Client: A phenylalanine on one of the target's helices sits ringed by the greasy side chains of my binder. The target is a MarR family transcriptional regulator from Bacillus, and the binder is a 90-residue helical minibinder.

Target: MATRTILFHQAAAQSLGLFPTDLKSADILNEAGPMTAGELGKKTGLSTGSVTALIDRLEKAGYVMRKKDPEDKRRVIIVPLTAGKANVKQLFSSLSRSTISLCRQYKEEELQLIFDFLGKATDMMEDELEKLK

Starting binder: SDDDEDEEIIILLIFFFGDIIEKLEELAENNPEIMKLALKLAKKQKKFTKKAYEVYKEGNSETKKIIKRLAHVQIGIAAFLMAIIEESEN

The two are predicted to dock like this:
Amino acid sequence: MATRTILFHQAAAQSLGLFPTDLKSADILNEAGPMTAGELGKKTGLSTGSVTALIDRLEKAGYVMRKKDPEDKRRVIIVPLTAGKANVKQLFSSLSRSTISLCRQYKEEELQLIFDFLGKATDMMEDELEKLK
Amino acid sequence: SDDDEDEEIIILLIFFFGDIIEKLEELAENNPEIMKLALKLAKKQKKFTKKAYEVYKEGNSETKKIIKRLAHVQIGIAAFLMAIIEESEN
Repeated sequence: MATRTILFHQAAAQSLGLFPTDLKSADILNEAGPMTAGELGKKTGLSTGSVTALIDRLEKAGYVMRKKDPEDKRRVIIVPLTAGKANVKQLFSSLSRSTISLCRQYKEEELQLIFDFLGKATDMMEDELEKLK
Repeated sequence: SDDDEDEEIIILLIFFFGDIIEKLEELAENNPEIMKLALKLAKKQKKFTKKAYEVYKEGNSETKKIIKRLAHVQIGIAAFLMAIIEESEN
């Protein structure tokens, strides 16, 4: 499993202009989870400039994304993406297209009621989540 | 493994809801009440998903199965919010 996945990613990375060492850094992110560029630099031993260039290449290829830290917007977190960006984006894009078609069947007033229901349902689910602790 | 993949999906959902919130904050400034409602829902979803992730990390096998099922609901809600954004841009 892991060997076939690595070889597939190397072939895809080559077609996307990635260096073999870029995949090693992506593996570090997948194992350790989201981290700052500085943390990735420490784990890879790369200079600040080299880490930035690596993150740019991985982001372009869909292996990571940059996000502002929700708790400290001055920090940028590098988030690994499973099996590359295309897999995750395809999942959401397919669902989004189907959902758009469904939403077009409803008037704005009806969509507002749906939003209200989903908000209340989310609050209820959050209460139930606390019971699992 | 399957558990690792499930964990990554939950993490990605947190960041996708963050992206959705940023888009909706921009749209809600110049758009009708429905964008403000969507923004409120997106913030609730991100908060919920972050709490679910904490429960997932410390949970037993049964708890992890429950959180995985909840993540499927969150994927659907994310798709719904993205559809609202798409409609406002077209």

Consultant: That is the target's F115, which lies against binder helices 2 and 3. Every structure and binding outcome here is computed, not measured. We compare each mutant with the parent, the best design so far.

Client: Are F15E and F16I together neutral for binding?

Consultant: Yes, neutral in the predictions, so the parent stays. On helix 1, E15 only grazes the target's K85, while I16 keeps the old contact with target F92 but loses V88.

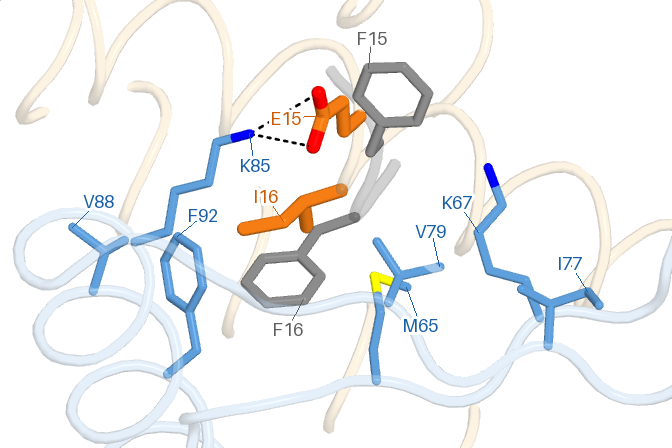
F15E and F16I near target K85, V88 and F92, with old side chains gray, new ones orange and target residues blue. These views use one predicted model apiece and draw its polar contacts as dashes; only those that persist from model to model count as bonds in the text.

Client: Do L70I and A78H make it a weaker binder?

Consultant: Stronger, the model says, and this becomes the parent. On helix 3, I70 packs against the target's M125, which leucine only brushed, and H78 offers target F92 a ring in place of a methyl group. Either could explain the gain.

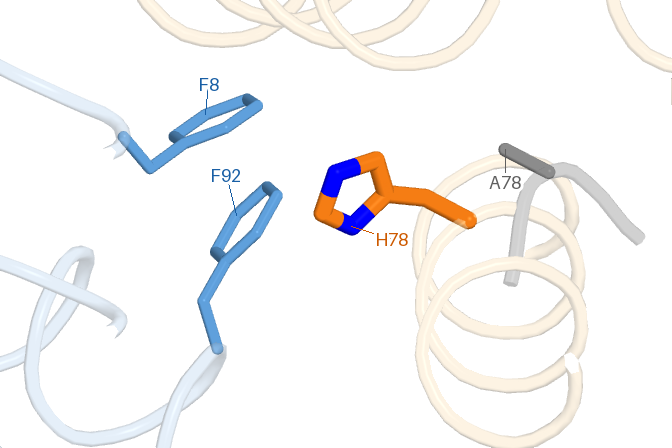
A78H with target F8 and F92.

Client: Say whether L41Y, K44I and E86Q raise binding.

Consultant: They don't; predicted binding falls, and we keep the parent. The mutant cannot be placed reliably, so its contacts are unknown. In the parent, L41 lies against the target's F115 and L118, K44 forms a salt bridge with its D123, and E86 touches its I100.

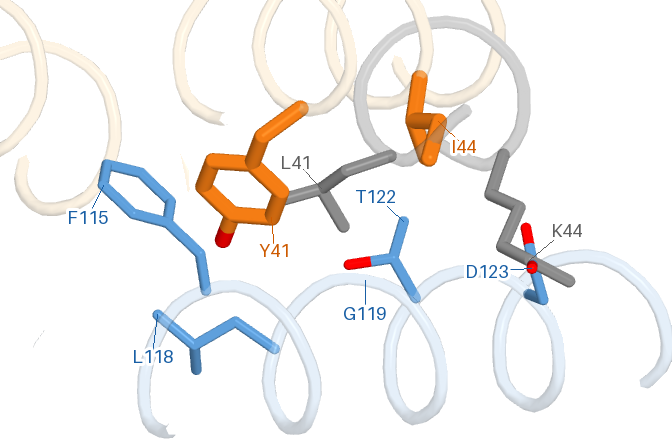
L41Y and K44I with target F115, L118 and D123.

Client: With E33Q and K44N, is binding tightened or loosened?

Consultant: Loosened, by the look of the model, so neither is kept. Binder position 33 skims target Q112 either way. Short, uncharged N44 loses the salt bridge to target D123, which seems the likelier cause.

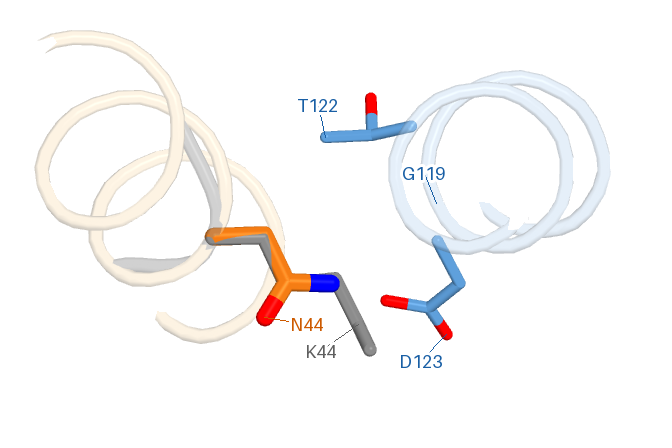
K44N with target G119, T122 and D123, the old binder laid onto the new pose.

Client: Could I9L and D19E weaken the interaction?

Consultant: Unlikely; it is predicted to stay similar, and the parent stands. Both are conservative helix 1 swaps, without steady target contact before or after.

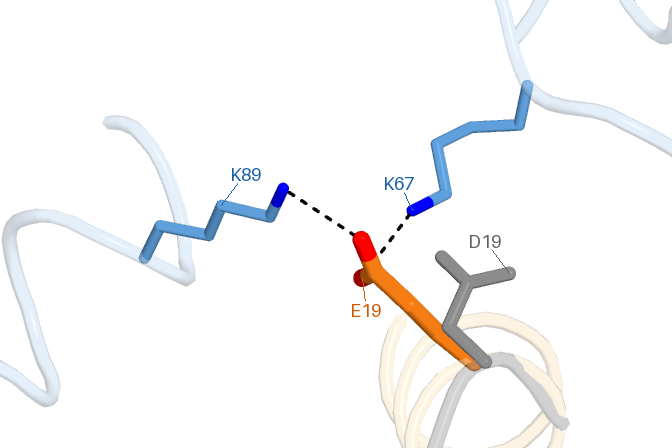
D19E with target K67 and K89, the old binder laid onto the new pose.

Client: Is D4Y with K44L a neutral change?

Consultant: No, it's computed to be detrimental, and we drop it. Binder position 4 has no steady contact in either form, while L44 hardly reaches the target's G119, T122 and D123. Every mutant lacking that lysine has fared worse, which suggests its charge matters, though it never changes alone.

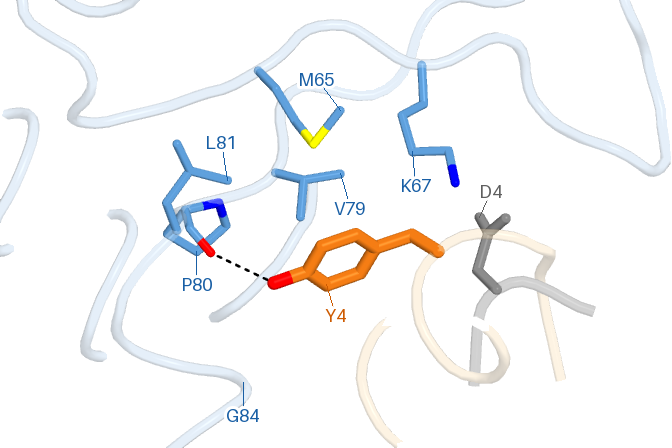
D4Y with target M65, K67 and L81.

Client: I wonder whether E8L and I20A make a weaker binder.

Consultant: They make a stronger one in the predictions, our new parent. L8 gives up the glutamate's contacts with target P80, L81 and T82, and position 20 has no steady contact before or after. The binder shifts, bringing its F16 onto target V88 and its E33 and I34 onto Q112. The local contacts don't explain the gain.

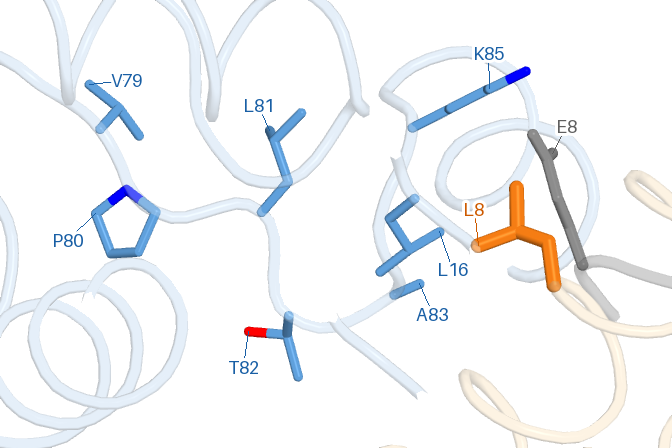
E8L with target P80, L81 and T82.

Client: Do L12V and F16E raise binding?

Consultant: They do in the model, and both carry forward. V12 reaches the target's F92, where leucine had no steady contact, and E16 keeps F92 while losing V88. The binder shifts again, adding its I9 against target V88 and its L13 against F92. Smaller side chains may let helix 1 settle more snugly.

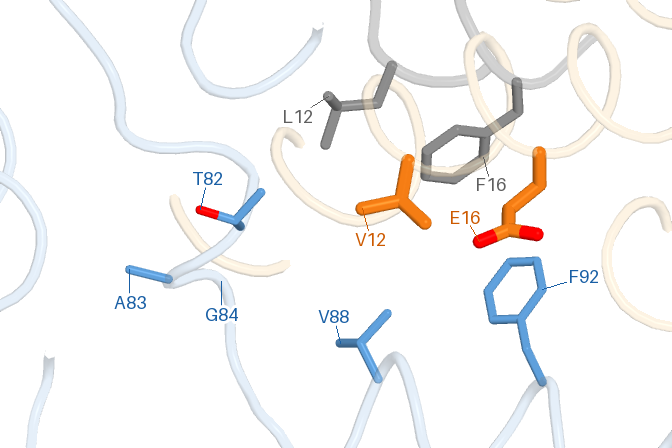
F16E and L12V with target V88 and F92.

Client: With E7D and E86R, is binding tighter or looser?

Consultant: Neither, the model suggests, so the parent stays. The shorter D7 loses a salt bridge to target K67, while R86 touches target I100 just as glutamate does. That contact probably uses the side chain's carbon stem, whatever the charge.

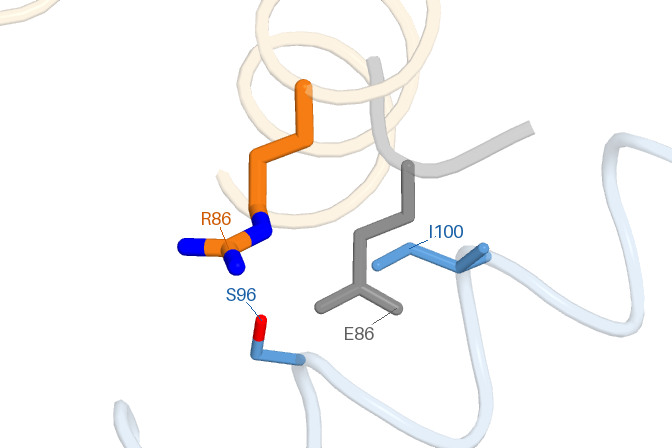
E86R with target S96 and I100.

Client: Could L8Y and T63S weaken the interaction?

Consultant: Unlikely; it is expected to stay similar, and neither is adopted. Y8 extends leucine's contact with target K85 to L81 and V88. On helix 3, S63 hydrogen-bonds to the backbone of target L132, which threonine only grazes. Extra contacts need not bring a gain.

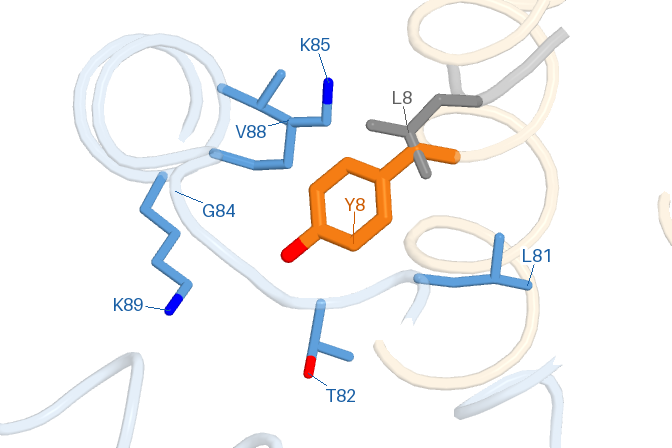
L8Y with target L81, K85 and V88.

Client: Are L8M and F80Y neutral?

Consultant: Yes, as modelled, so the parent is unchanged. M8 trades target K85 for P80 and L81. On helix 3, Y80 stays in the hydrophobic patch around target F115, losing T99 but hydrogen-bonding to the L111 backbone. That bond may merely repay the cost of burying a hydroxyl.

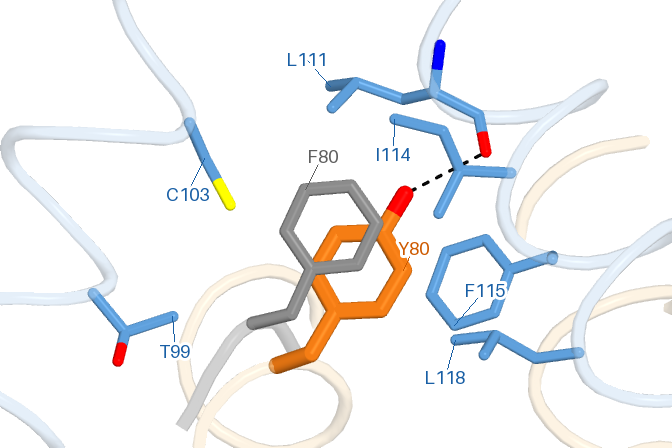
F80Y with target T99, L111, F115 and L118.

Client: Would F15E with E87I make a weaker binder?

Consultant: A stronger one is predicted, and it becomes the parent. E15 leaves phenylalanine's contact with target L81 to form salt bridges with K85 and K89. I87 exchanges a salt bridge to target R104 for packing against I100, and binder D4 now pairs with target K67. F15E made no such bridges in the first mutant, so helix 1's new position may matter, though I87 could share the credit.

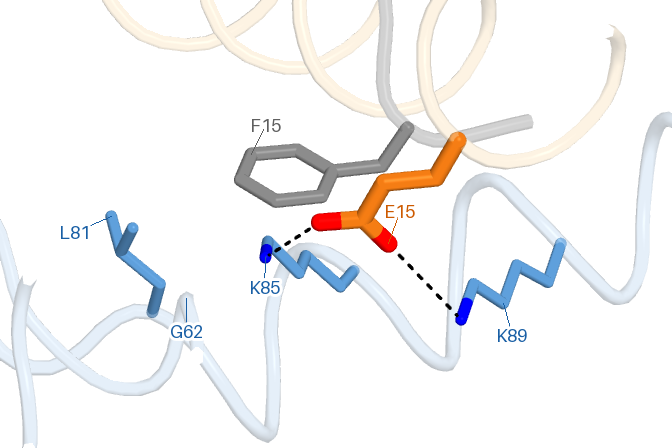
F15E with target L81, K85 and K89.

Client: Say whether V12L and E16F raise binding.

Consultant: They don't; they lower it in the model, and we discard them. With these starting residues restored, L12 keeps the target's K85 and V88 but loses valine's contacts with K89 and F92. F16 adds K89 to its F92 contact. Compact valine seems to fit better, though both swaps may contribute.

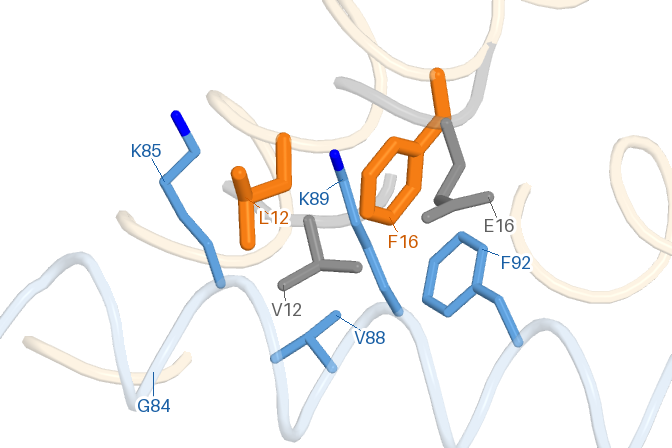
V12L and E16F with target K85, V88, K89 and F92.

Client: With V12L and H78L, is binding tightened or loosened?

Consultant: Loosened, going by the prediction, so the parent holds. L78 still touches target F92, as histidine does, but L12 has no steady contact. The binder shifts, and helix 1 loses contacts with the target's M65, K67 and V88. Leucine at 12 is again a suspect.

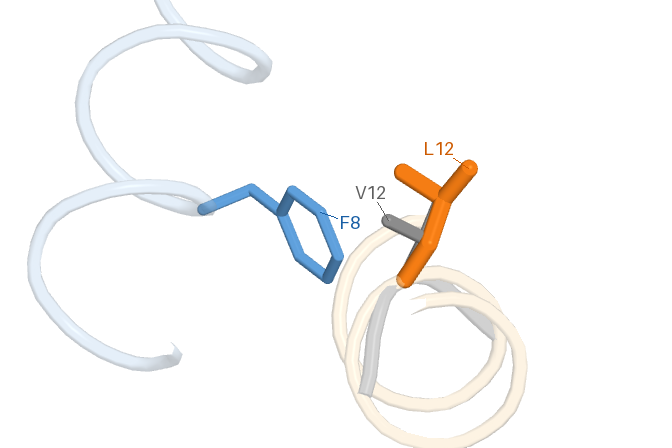
V12L with target F8, the old binder laid onto the new pose.

Client: Could E15W, T63Y and I75L weaken the interaction?

Consultant: Yes, the model says they likely do, and none is kept. W15 forfeits the bridges to target K85 and K89 and lies against K67, P70 and I77, while binder D4 and E7 lose their bridges to K67. Y63 gains packing and a backbone hydrogen bond with target L132, and L75 retains target F92. The lost charge pairs are a plausible cause.

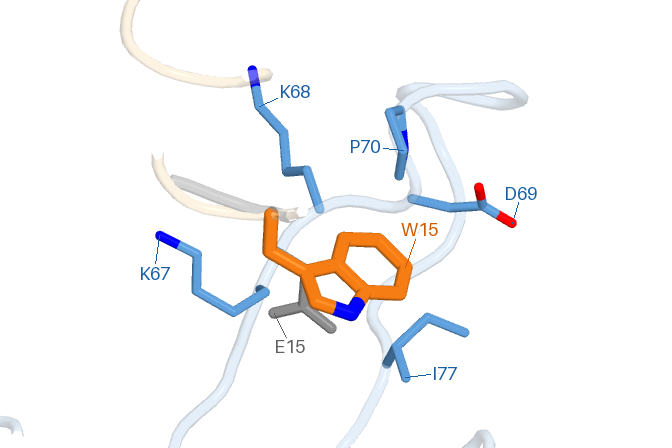
E15W with target K67, P70 and I77, the old binder laid onto the new pose.

Client: Are D4T, L37F and I67F neutral together?

Consultant: Yes, by prediction, so we stay with the parent. T4 loses the bridge to target K67. F37 reaches beyond target Q112 to F115 and D116, and F67 packs against target L129 and L132, which isoleucine only brushes. But binder A52 and I66 lose contact with those same leucines, so gains and losses may cancel.

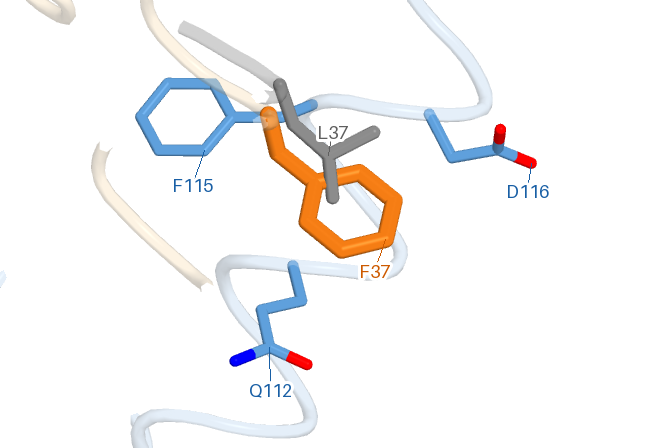
L37F with target Q112, F115 and D116.

Client: Do Q45N, F48L and F80M make a weaker binder?

Consultant: No, the computed binding is stronger, giving a new parent. On helix 2, N45 keeps the hydrogen bond to target T122 and now packs there too, while L48 releases T122 but holds M125, E126 and L129. Flexible M80 gives up target L111 and I114, gains T99, and keeps C103, F115 and L118. Binder V73, A79 and M82 gain contacts, so the slimmer trio may let the helices sit closer.

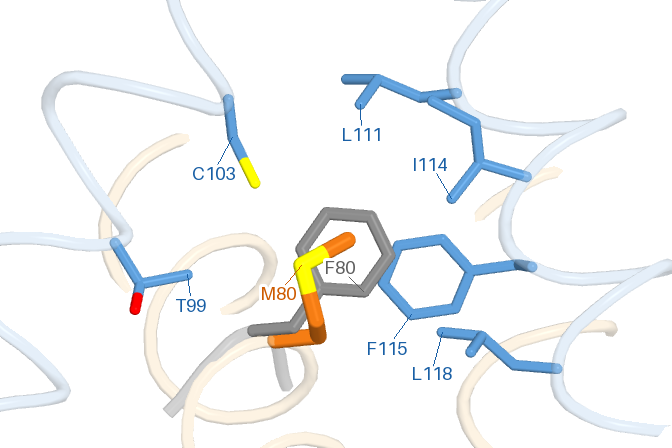
F80M with target T99, C103, F115 and L118.

Client: Do A52S and Y56F raise binding?

Consultant: They don't; predicted binding is flat, and the parent stays. Polar S52 only skims target L129, where alanine packs, and binder position 56 has no steady contact either way. Binder T63 gains contact with target L132, perhaps compensating.

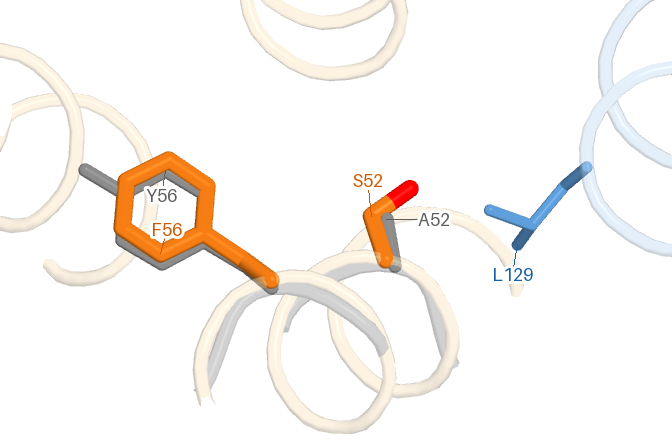
A52S and Y56F with target L129.

Client: Which design is best overall?

Consultant: The one completed by Q45N, F48L and F80M, which also carries E8L, L12V, F15E, F16E, I20A, L70I, A78H and E87I. It is predicted to bind far better than the start, with a confidently modelled interface.

Final binder: SDDDEDELIIIVLIEEFGDAIEKLEELAENNPEIMKLALKLAKKNKKLTKKAYEVYKEGNSETKKIIKRIAHVQIGIHAMLMAIIEISEN

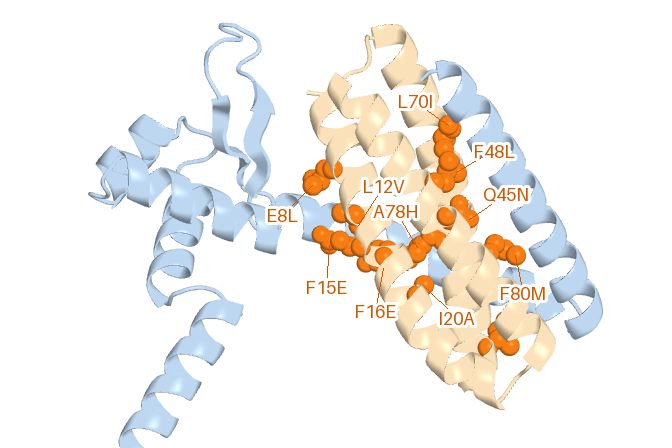
The final complex, with the target pale blue, the binder pale orange and side chains that differ from the start as orange spheres.

Client: So what does this target want from a binder?

Consultant: The predictions favor hydrophobic cover for three areas. Binder I34, A38, L41, M80 and I84 surround the target's F115. Binder I9, V12, L13, I75 and H78 cover its V88 and F92, with compact valine preferred at 12. Binder L48, V55, I67 and I70 line its M125 and L129.

Around these, they favor matched polar partners: lysine at binder position 44 for target D123, glutamate at 15 for K85 and K89, and an amide at 45 for T122. Positions 8 and 86 appear tolerant. Since the swaps come in groups, each preference is an inference. The predictions argue against uncharged residues at 44, a return to leucine at 12 and tryptophan at 15, and they offer no reward for simply adding aromatic bulk.